Student: What surface does the binder cover on this target, the CS1 type fimbrial major subunit?

Tutor: Mostly strands and their neighbouring loops, with a mix of hydrophobic and polar side chains. The structures and changes in binding we discuss are all computed, and none is measured.

Student: Here is the target: MFNKKVAAMALGAVALSASPAQAADDARSSIHITANIPTQQFHVQPRDPEFGKDEVMYWDPVKSQLTPVRQTFDVKNTDGSVHAYLPAGQPALTNGSSAIPLLVRFNNVTLTSTPQEVVDDPTSTPGTQAEMVIYASTIPLPDQTGLFNADFTVIFDAVPRVIR

And here is the starting design, a 92-residue minibinder: MISINGNRVVLTIPIYPPRFLYALAQPNGASPEDLREAKEELMRMAPQNFRPIDKVFDYIEELMEEYDYSEEKIREFEKIKEEYEEKKRRHQ

Co-folded model of the target and the binder:
Amino acid sequence: MFNKKVAAMALGAVALSASPAQAADDARSSIHITANIPTQQFHVQPRDPEFGKDEVMYWDPVKSQLTPVRQTFDVKNTDGSVHAYLPAGQPALTNGSSAIPLLVRFNNVTLTSTPQEVVDDPTSTPGTQAEMVIYASTIPLPDQTGLFNADFTVIFDAVPRVIR
Amino acid sequence: MISINGNRVVLTIPIYPPRFLYALAQPNGASPEDLREAKEELMRMAPQNFRPIDKVFDYIEELMEEYDYSEEKIREFEKIKEEYEEKKRRHQ
């Protein structure tokens, strides 16, 4: 058994799955892992380098809800703060006929299409851990069946310190 | 995909909650017709989705260890899993 905990290679890249998928035989065209070596000055990297390849929200039949997706990130900006946003706004799982809205939180900040500070300057400067949580904002109805999927983009910006 | 462009990191996340979760995961619920339809969809989608589907099977097994599933439901699940595993072997 081989241990892949060598996160120093920073293989946190998630393949973009924007390719069109047919329902039966090509639902996923390709997922590329691009090796991005974080700089010592700025990085936002998931602790699991496989995060973002094949994330699954499960149906919990006891709690009657979809399970959230959670991932801890290493976050650093030596020169200021870190802001984040969803350029396409609130994501949703869709099966082609109905949608289940998703909320994305990062460091307990609910992301929107408007950039927000998610890690302040004092905290981001030495580096910190921050959790991303992706969850359904509504309970799926019994007739919301079929394959639901979503993809969405989060943008993290290094925002320079304002010196007085 | 994580992309770094100086002062920016871009992350794109695909998420897959497979339809058969409702049919396979219900302790008491799915009609034979619902299970058949879920199995057919599973088999059609499997060649492009083996990794997320493997995660779903692992999760249902955890539920079956934690909660009381009927013997009939366990047998149905095991049959579907065996067919899925055979299909996966043919595609490797």
């Amino acid at each position: 058994m081989f241990n892949k905990k060598v996160a120093a290679m920073a293989l946190g890249a998630v393949a973009l799955s924007a390719s069109p998928a047919q329902a039966a035989d090509d639902a996923r065209s390709s997922i590329h892992i691009t090796a991005n070596i974080p700089t010592q000055q700025f990085h936002v990297q998931p602790r699991d380098p496989e995060f973002g390849k094949d994330e699954v929200m499960y149906w919990d039949p006891v709690k009657s809800q979809l399970t959230p997706v959670r991932q801890t990130f290493d976050v650093k900006n030596t020169d200021g703060s870190v802001h984040a946003y969803l350029p396409a706004g609130q994501p949703a799982l869709t099966n082609g006929s109905s949608a289940i809205p998703l909320l994305v939180r990062f460091n307990n900040v609910t992301l929107t299409s408007t950039p927000q500070e998610v890690v302040d300057d004092p905290t981001s400067t030495p580096g910190t851990q921050a959790e991303m949580v992706i969850y359904a904002s509504t309970i799926p109805l019994p007739d919301q069946t079929g394959l639901f999927n979503a993809d969405f983009t989060v943008i993290f910006d290094a925002v320079p310190r304002v010196i007085r | 995909m994580i992309s770094i462009n100086g002062n920016r990191v871009v992350l794109t996340i695909p998420i897959y909650p497979p339809r058969f979760l409702y049919a396979l995961a219900q302790p008491n619920g799915a009609s034979p017709e619902d299970l058949r339809e879920a199995k057919e969809e599973l088999m059609r989608m499997a060649p492009q989705n083996f990794r997320p589907i493997d995660k779903v099977f692992d999760y249902i097994e955890e539920l079956m260890e934690e909660y009381d599933y009927s013997e009939e439901k366990i047998r149905e699940f095991e049959k579907i899993k065996e067919e899925y595993e055979e299909k996966k072997r043919r595609h490797q």

What happens with I2Q and P18K in the binder?

Tutor: This candidate is expected to be a weaker binder than the start. Position 2 is in a loop and 18 in the first strand, but neither design can be placed reliably on the target, so contacts offer no explanation. The start remains the current lead.

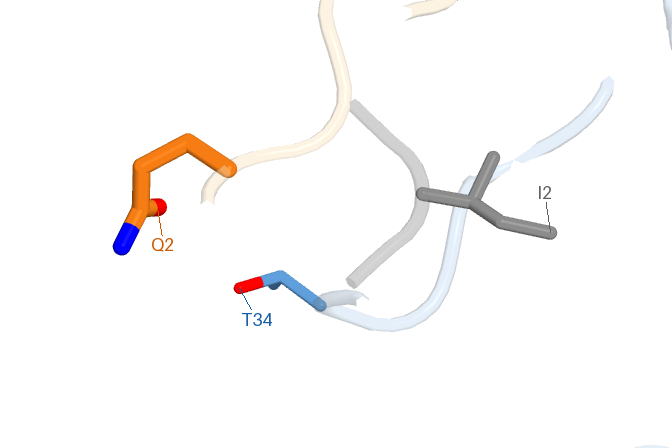
I2Q near target Thr34, with the old binder laid onto the new pose, the old side chain gray, the new one orange and the target blue. Here and below, any dashes link polar atoms that lie close in one sampled model; the text follows the consensus of the predictions, so the two can differ.

Student: What about N7F with I15V?

Tutor: The pair is predicted to be damaging. Both substitutions lie in the first strand, one adding an aromatic ring and the other shortening a hydrophobic side chain. The binding position is still uncertain, and neither is kept.

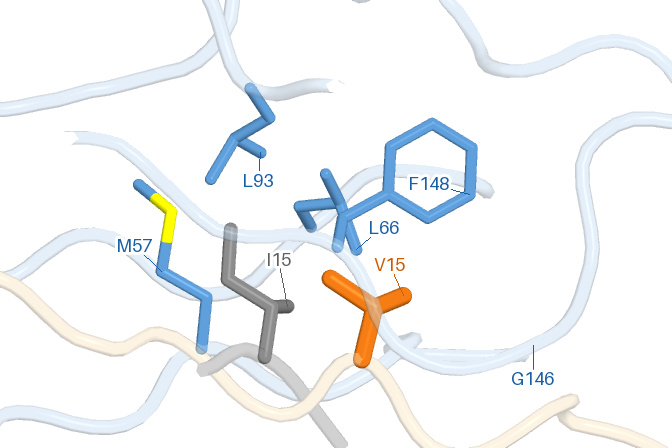
I15V near target Met57, Leu66, Leu93 and Phe148, with the old binder laid onto the new pose.

Student: And I15F with Y59N?

Tutor: Again we expect a weaker binder than the start. The strand gains a ring and the third helix loses one, but without a dependable pose I cannot tie the result to either. The lead is unchanged.

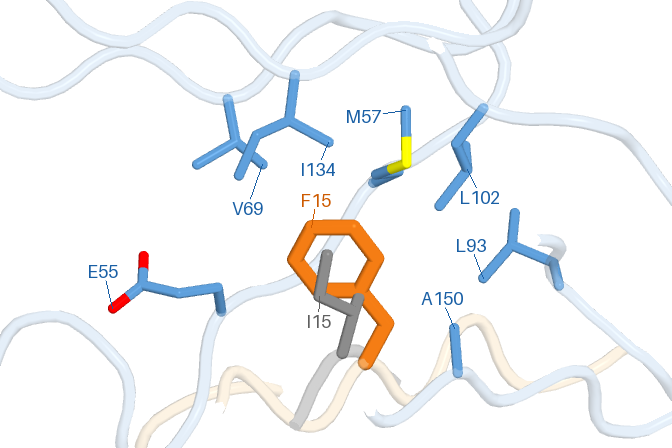
I15F with target Glu55, Met57, Val69, Leu93 and Ile134.

Student: How do P14Q and P17L fare?

Tutor: Together they are predicted to be highly advantageous. The binder now takes a definite position, its first strand pairing with the target. Binder Gln14 forms backbone hydrogen bonds with target Gly52 and Glu55. Binder Leu17 bonds to the backbone of target Phe148 and nestles against that residue, Leu66 and Leu93.

Proline has no backbone NH to donate and fits poorly within a paired strand, so removing these prolines plausibly allows the pairing. Leucine also suits its hydrophobic surroundings. We cannot divide the credit, and both substitutions enter the new lead.

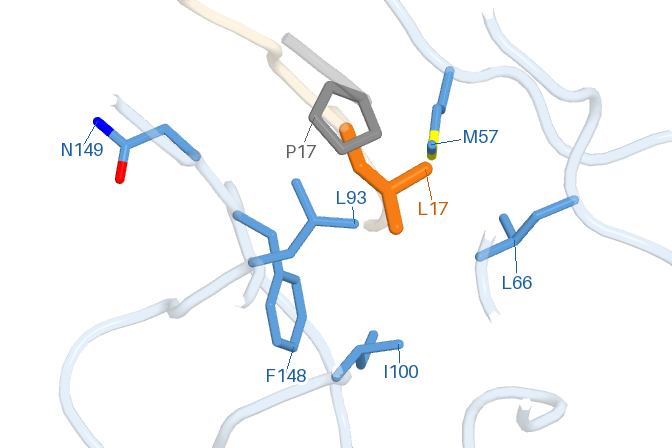
P17L with target Met57, Leu66, Leu93, Ile100 and Phe148.

Student: What do Y16N and Y69Q do to that lead?

Tutor: They give what is expected to be a much weaker binder. In the strand, binder Tyr16 lies against target Asp54, Leu147 and Asn149. Asparagine retains the backbone bonds to target Glu55 and Met57 but loses that packing, and binder Phe20 loses its backbone bond to target Gly146. Binder Tyr69, in a loop, only grazes target Pro61, and glutamine makes no lasting contact. Losing the broad ring at 16 seems the likelier cause, though it is not isolated. Both tyrosines stay.

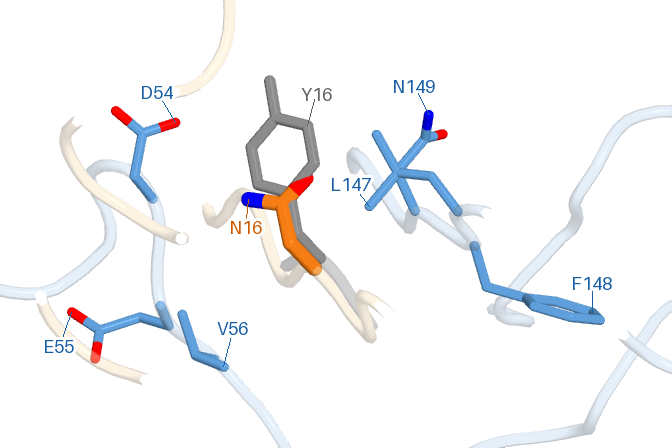
Y16N with target Asp54, Glu55, Leu147 and Asn149.

Student: What about I2V and E66S?

Tutor: These are predicted to be tolerated, with no real gain. Neither binder position, 2 in a loop or 66 in the third helix, touches the target consistently before or after, which probably explains the indifference. They are not carried forward.

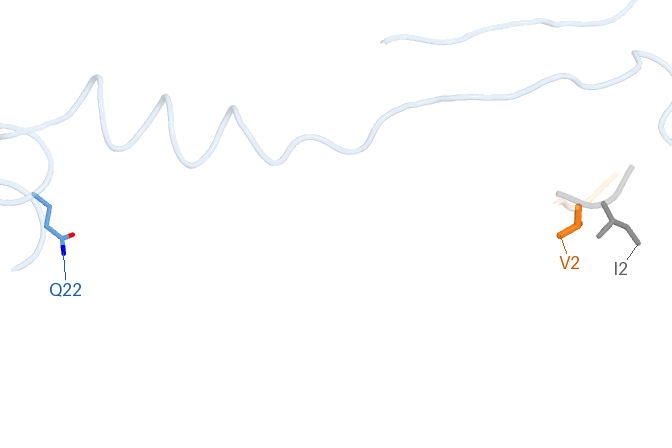
I2V with target Gln22.

Student: And M1L with R51A?

Tutor: Predicted binding is about the same. Leu1, at the binder's tip, brushes target Phe51, where methionine had no regular contact. In the third helix, binder Arg51 has a salt bridge to target Asp54; alanine gives this up while still touching that residue. The charge pair appears dispensable, and the current lead stands.

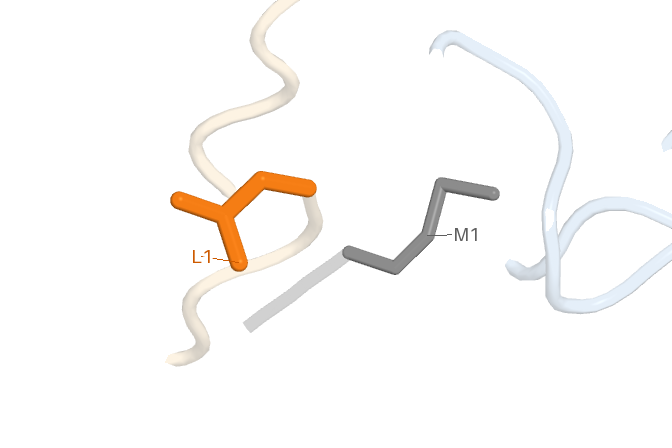
M1L, with the old binder laid onto the new pose and no target residue close enough to draw.

Student: What does A46S do alone?

Tutor: It is predicted to be advantageous, and it joins the lead. Neither alanine nor serine at this loop position makes lasting contact with the target. The gains are elsewhere: binder Tyr22 hydrogen-bonds to the backbone of target Met57 and rests against Tyr58, while binder Pro52 meets target Asp54. Serine may alter the loop and so reseat the nearby helices, but that is an inference.

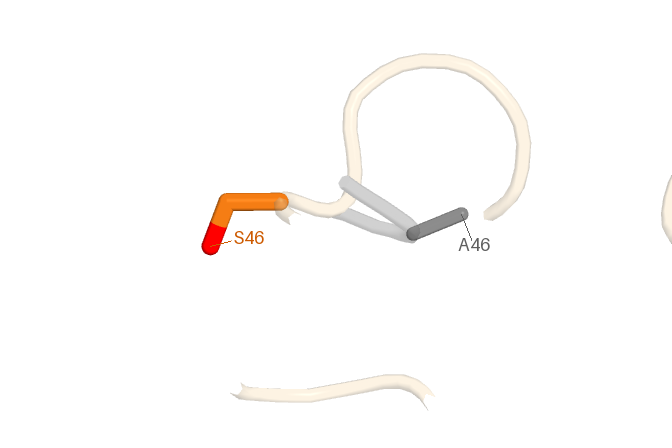
A46S, with the old binder laid onto the new pose and no target residue near enough to show.

Student: How about V10A?

Tutor: The substitution is predicted to be tolerated. Binder Val10, in the strand, only skims target Thr153 and Val154. Alanine skims those and Ile155, while binder Leu11 gains contact with target Phe51. Such light contact suggests little need for bulk at 10. With no clear benefit, valine stays.

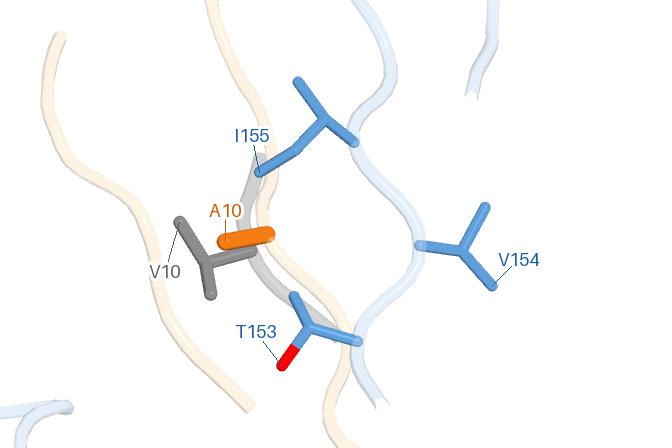
V10A near target Thr153, Val154 and Ile155, with the old binder laid onto the new pose.

Student: And E41R?

Tutor: Expect a binder neither stronger nor weaker. Glu41, in the binder's second helix, just reaches target Gly146, and arginine settles more fully against it. Binder Ile2 also gains contact with target Pro46, and binder Leu11 with target Met132 and Val154. Neither charge forms a salt bridge with the target, which may be why the reversal matters little. The lead keeps glutamate.

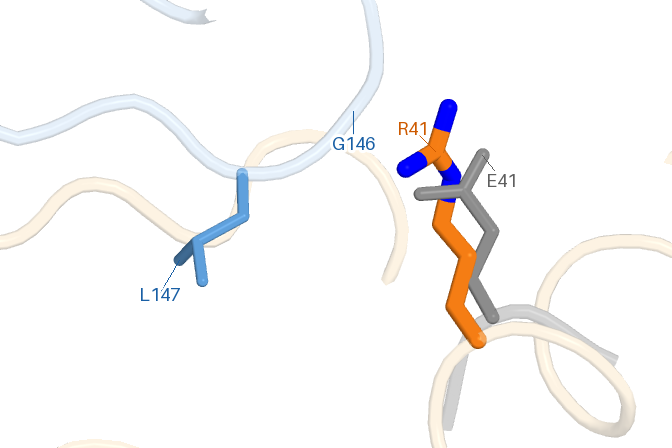
E41R near target Gly146 and Leu147, with the old binder laid onto the new pose.

Student: What comes of I15G with V56T?

Tutor: This candidate is expected to be a stronger binder, and both substitutions pass into the current lead. Binder Ile15 fits among target Glu55, Val69, Leu93, Ile134 and Phe152; glycine keeps only the backbone bond to target Ala150. In the third helix, binder Val56 rests against target Tyr58, whereas threonine only lightly touches target Val56 and Tyr58.

The pose also shifts. Binder Leu11 gains target Phe51 and Met132, and binder Tyr22 moves its hydrogen bond from the backbone of target Met57 to that of Trp59. Binder Ile13 loses its packing with target Met132, and binder Leu17 with target Phe148.

Student: Why would removing a hydrophobic side chain help?

Tutor: The local contacts don't explain it. Perhaps the strand settles better overall, but threonine could be responsible too. Valine and phenylalanine at 15 came with other substitutions in designs of uncertain pose, so they establish no rule about size.

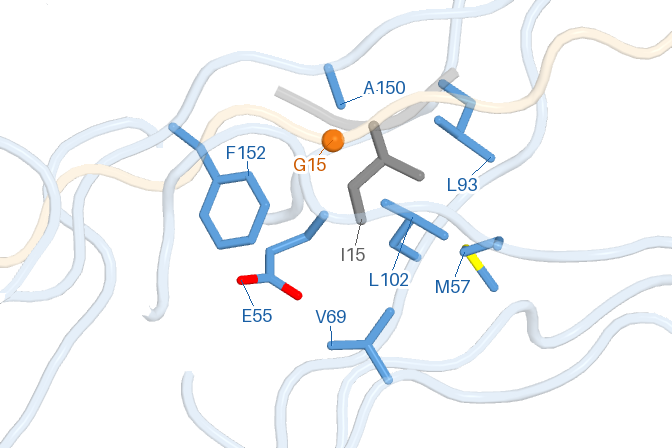
I15G with target Glu55, Val69, Leu93, Ala150 and Phe152.

Student: What about R51L?

Tutor: It is predicted to be tolerated, leaving the lead as it is. Leucine still lies against target Asp54, but the salt bridge goes, as does binder Pro52's contact with that residue. This agrees with the alanine candidate. A salt bridge competing with water often contributes little, and that may apply here.

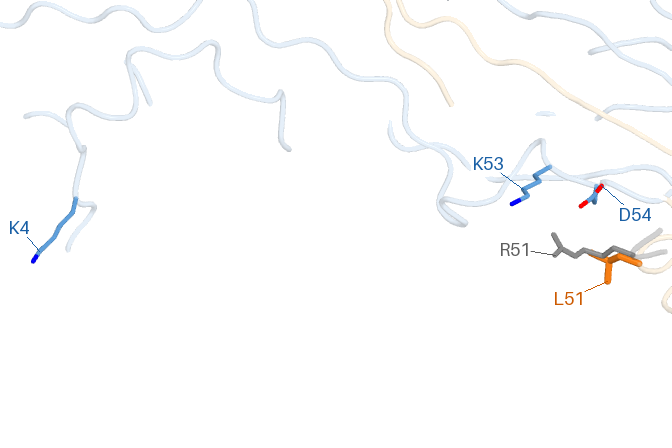
R51L with target Lys4, Lys53 and Asp54.

Student: And R8L with I13V?

Tutor: That combination is predicted to be severely damaging. In the lead's strand, Arg8 lies along target Ile155 and forms a salt bridge with Asp157. Binder Ile13 fits against target Phe51, Ile134 and Phe152, bonding to the last one's backbone. After the substitutions, the binder can no longer be placed reliably. Leucine cannot pair with a charge, and valine may underfill the hydrophobic site; either or both could be responsible. Neither is kept.

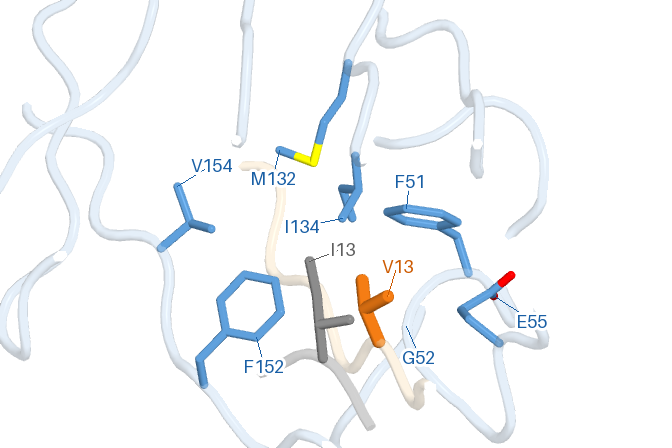
I13V near target Phe51, Met132, Ile134 and Phe152, with the variant laid onto the earlier design's pose.

Student: How do P18E and K55Q turn out?

Tutor: A far weaker binder is expected, so the lead keeps its residues. Glutamate at 18 still touches target Leu147, as proline does, but puts a charge beside a hydrophobic side chain. Lys55, in the binder's third helix, bonds to the backbone of target Asp54 and lies across Val56 and Tyr58; glutamine keeps only Val56.

Binder Leu17 gains target Tyr58, but binder Phe20 loses its backbone bond to target Gly146 and its packing with Leu147, and binder Tyr22 loses its bond to target Trp59. Pro18 may help position the first helix, which carries Phe20 and Tyr22, though its role cannot be separated from that of Lys55.

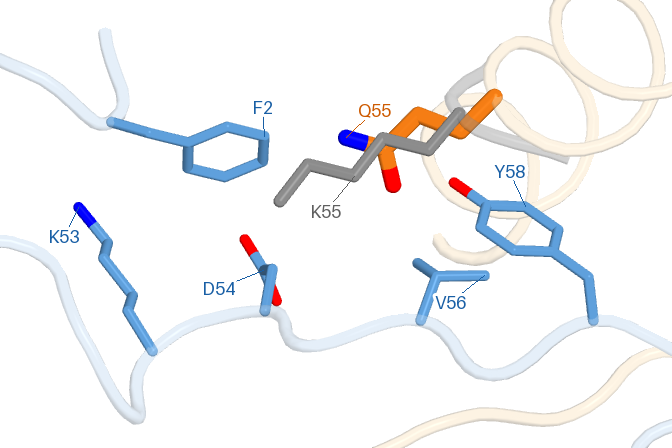
K55Q with target Lys53, Asp54, Val56 and Tyr58.

Student: What about Q14N and L63I?

Tutor: They are predicted to be tolerated but bring no advantage, and are not adopted. Binder Asn14 keeps the backbone bonds to target Gly52 and Glu55, adds one to Asp54, and hydrogen-bonds to Asp151. Binder Gly15 gains a bond to target Asn149, and binder Tyr59 to the backbone of target Trp59. In the third helix, Leu63 touches target Asp60 and Pro61, but isoleucine keeps only Pro61. The new bonds may simply replace bonds to water, or be offset by the lost packing.

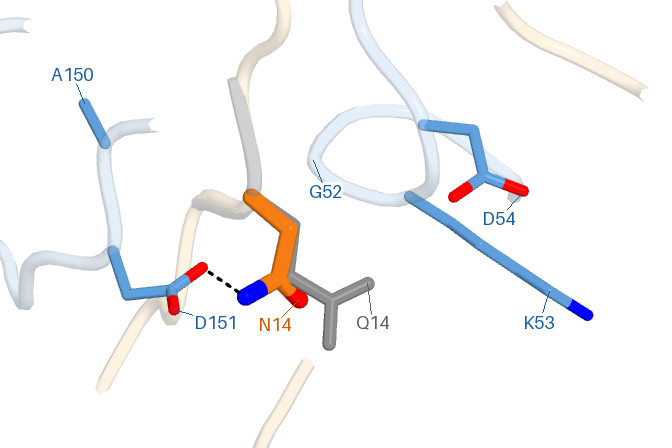
Q14N with target Gly52, Lys53, Asp54 and Asp151.

Student: Which design is best overall?

Tutor: The one carrying P14Q, I15G, P17L, A46S and V56T. It is expected to be a far stronger binder than the start, and its modelled interface is well defined.

Its sequence is: MISINGNRVVLTIQGYLPRFLYALAQPNGASPEDLREAKEELMRMSPQNFRPIDKTFDYIEELMEEYDYSEEKIREFEKIKEEYEEKKRRHQ

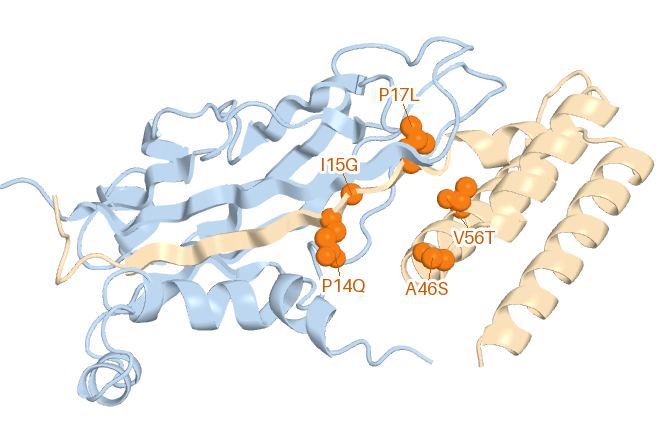
The whole final complex, with the target pale blue, the binder pale orange and the side chains that differ from the start as orange spheres.

Student: So what does this target want from a binder?

Tutor: The predictions favor a strand whose backbone pairs along target Phe148 to Ala158, and also with Gly52, Glu55 and Met57. Hydrophobic side chains at binder positions 9, 11, 13 and 17 carry much of the packing: Val9 and Leu11 against target Phe156, Leu11 and Ile13 against Phe51, and Leu17 against Leu66 and Leu93. Position 14 accepts glutamine or asparagine, and 15 can be glycine.

Beyond the strand, binder Arg19, Phe20 and Tyr22 hold the target loops around Gly146 and Trp59, while the third helix covers target Asp54 to Pro61. Serine is favored at 46, and position 51 needs no charge.

The predictions argue against keeping prolines at both 14 and 17. They also favor preserving binder Arg8, Ile13, Pro18, Lys55 and the aromatic Tyr16, though the evidence for each comes from paired substitutions.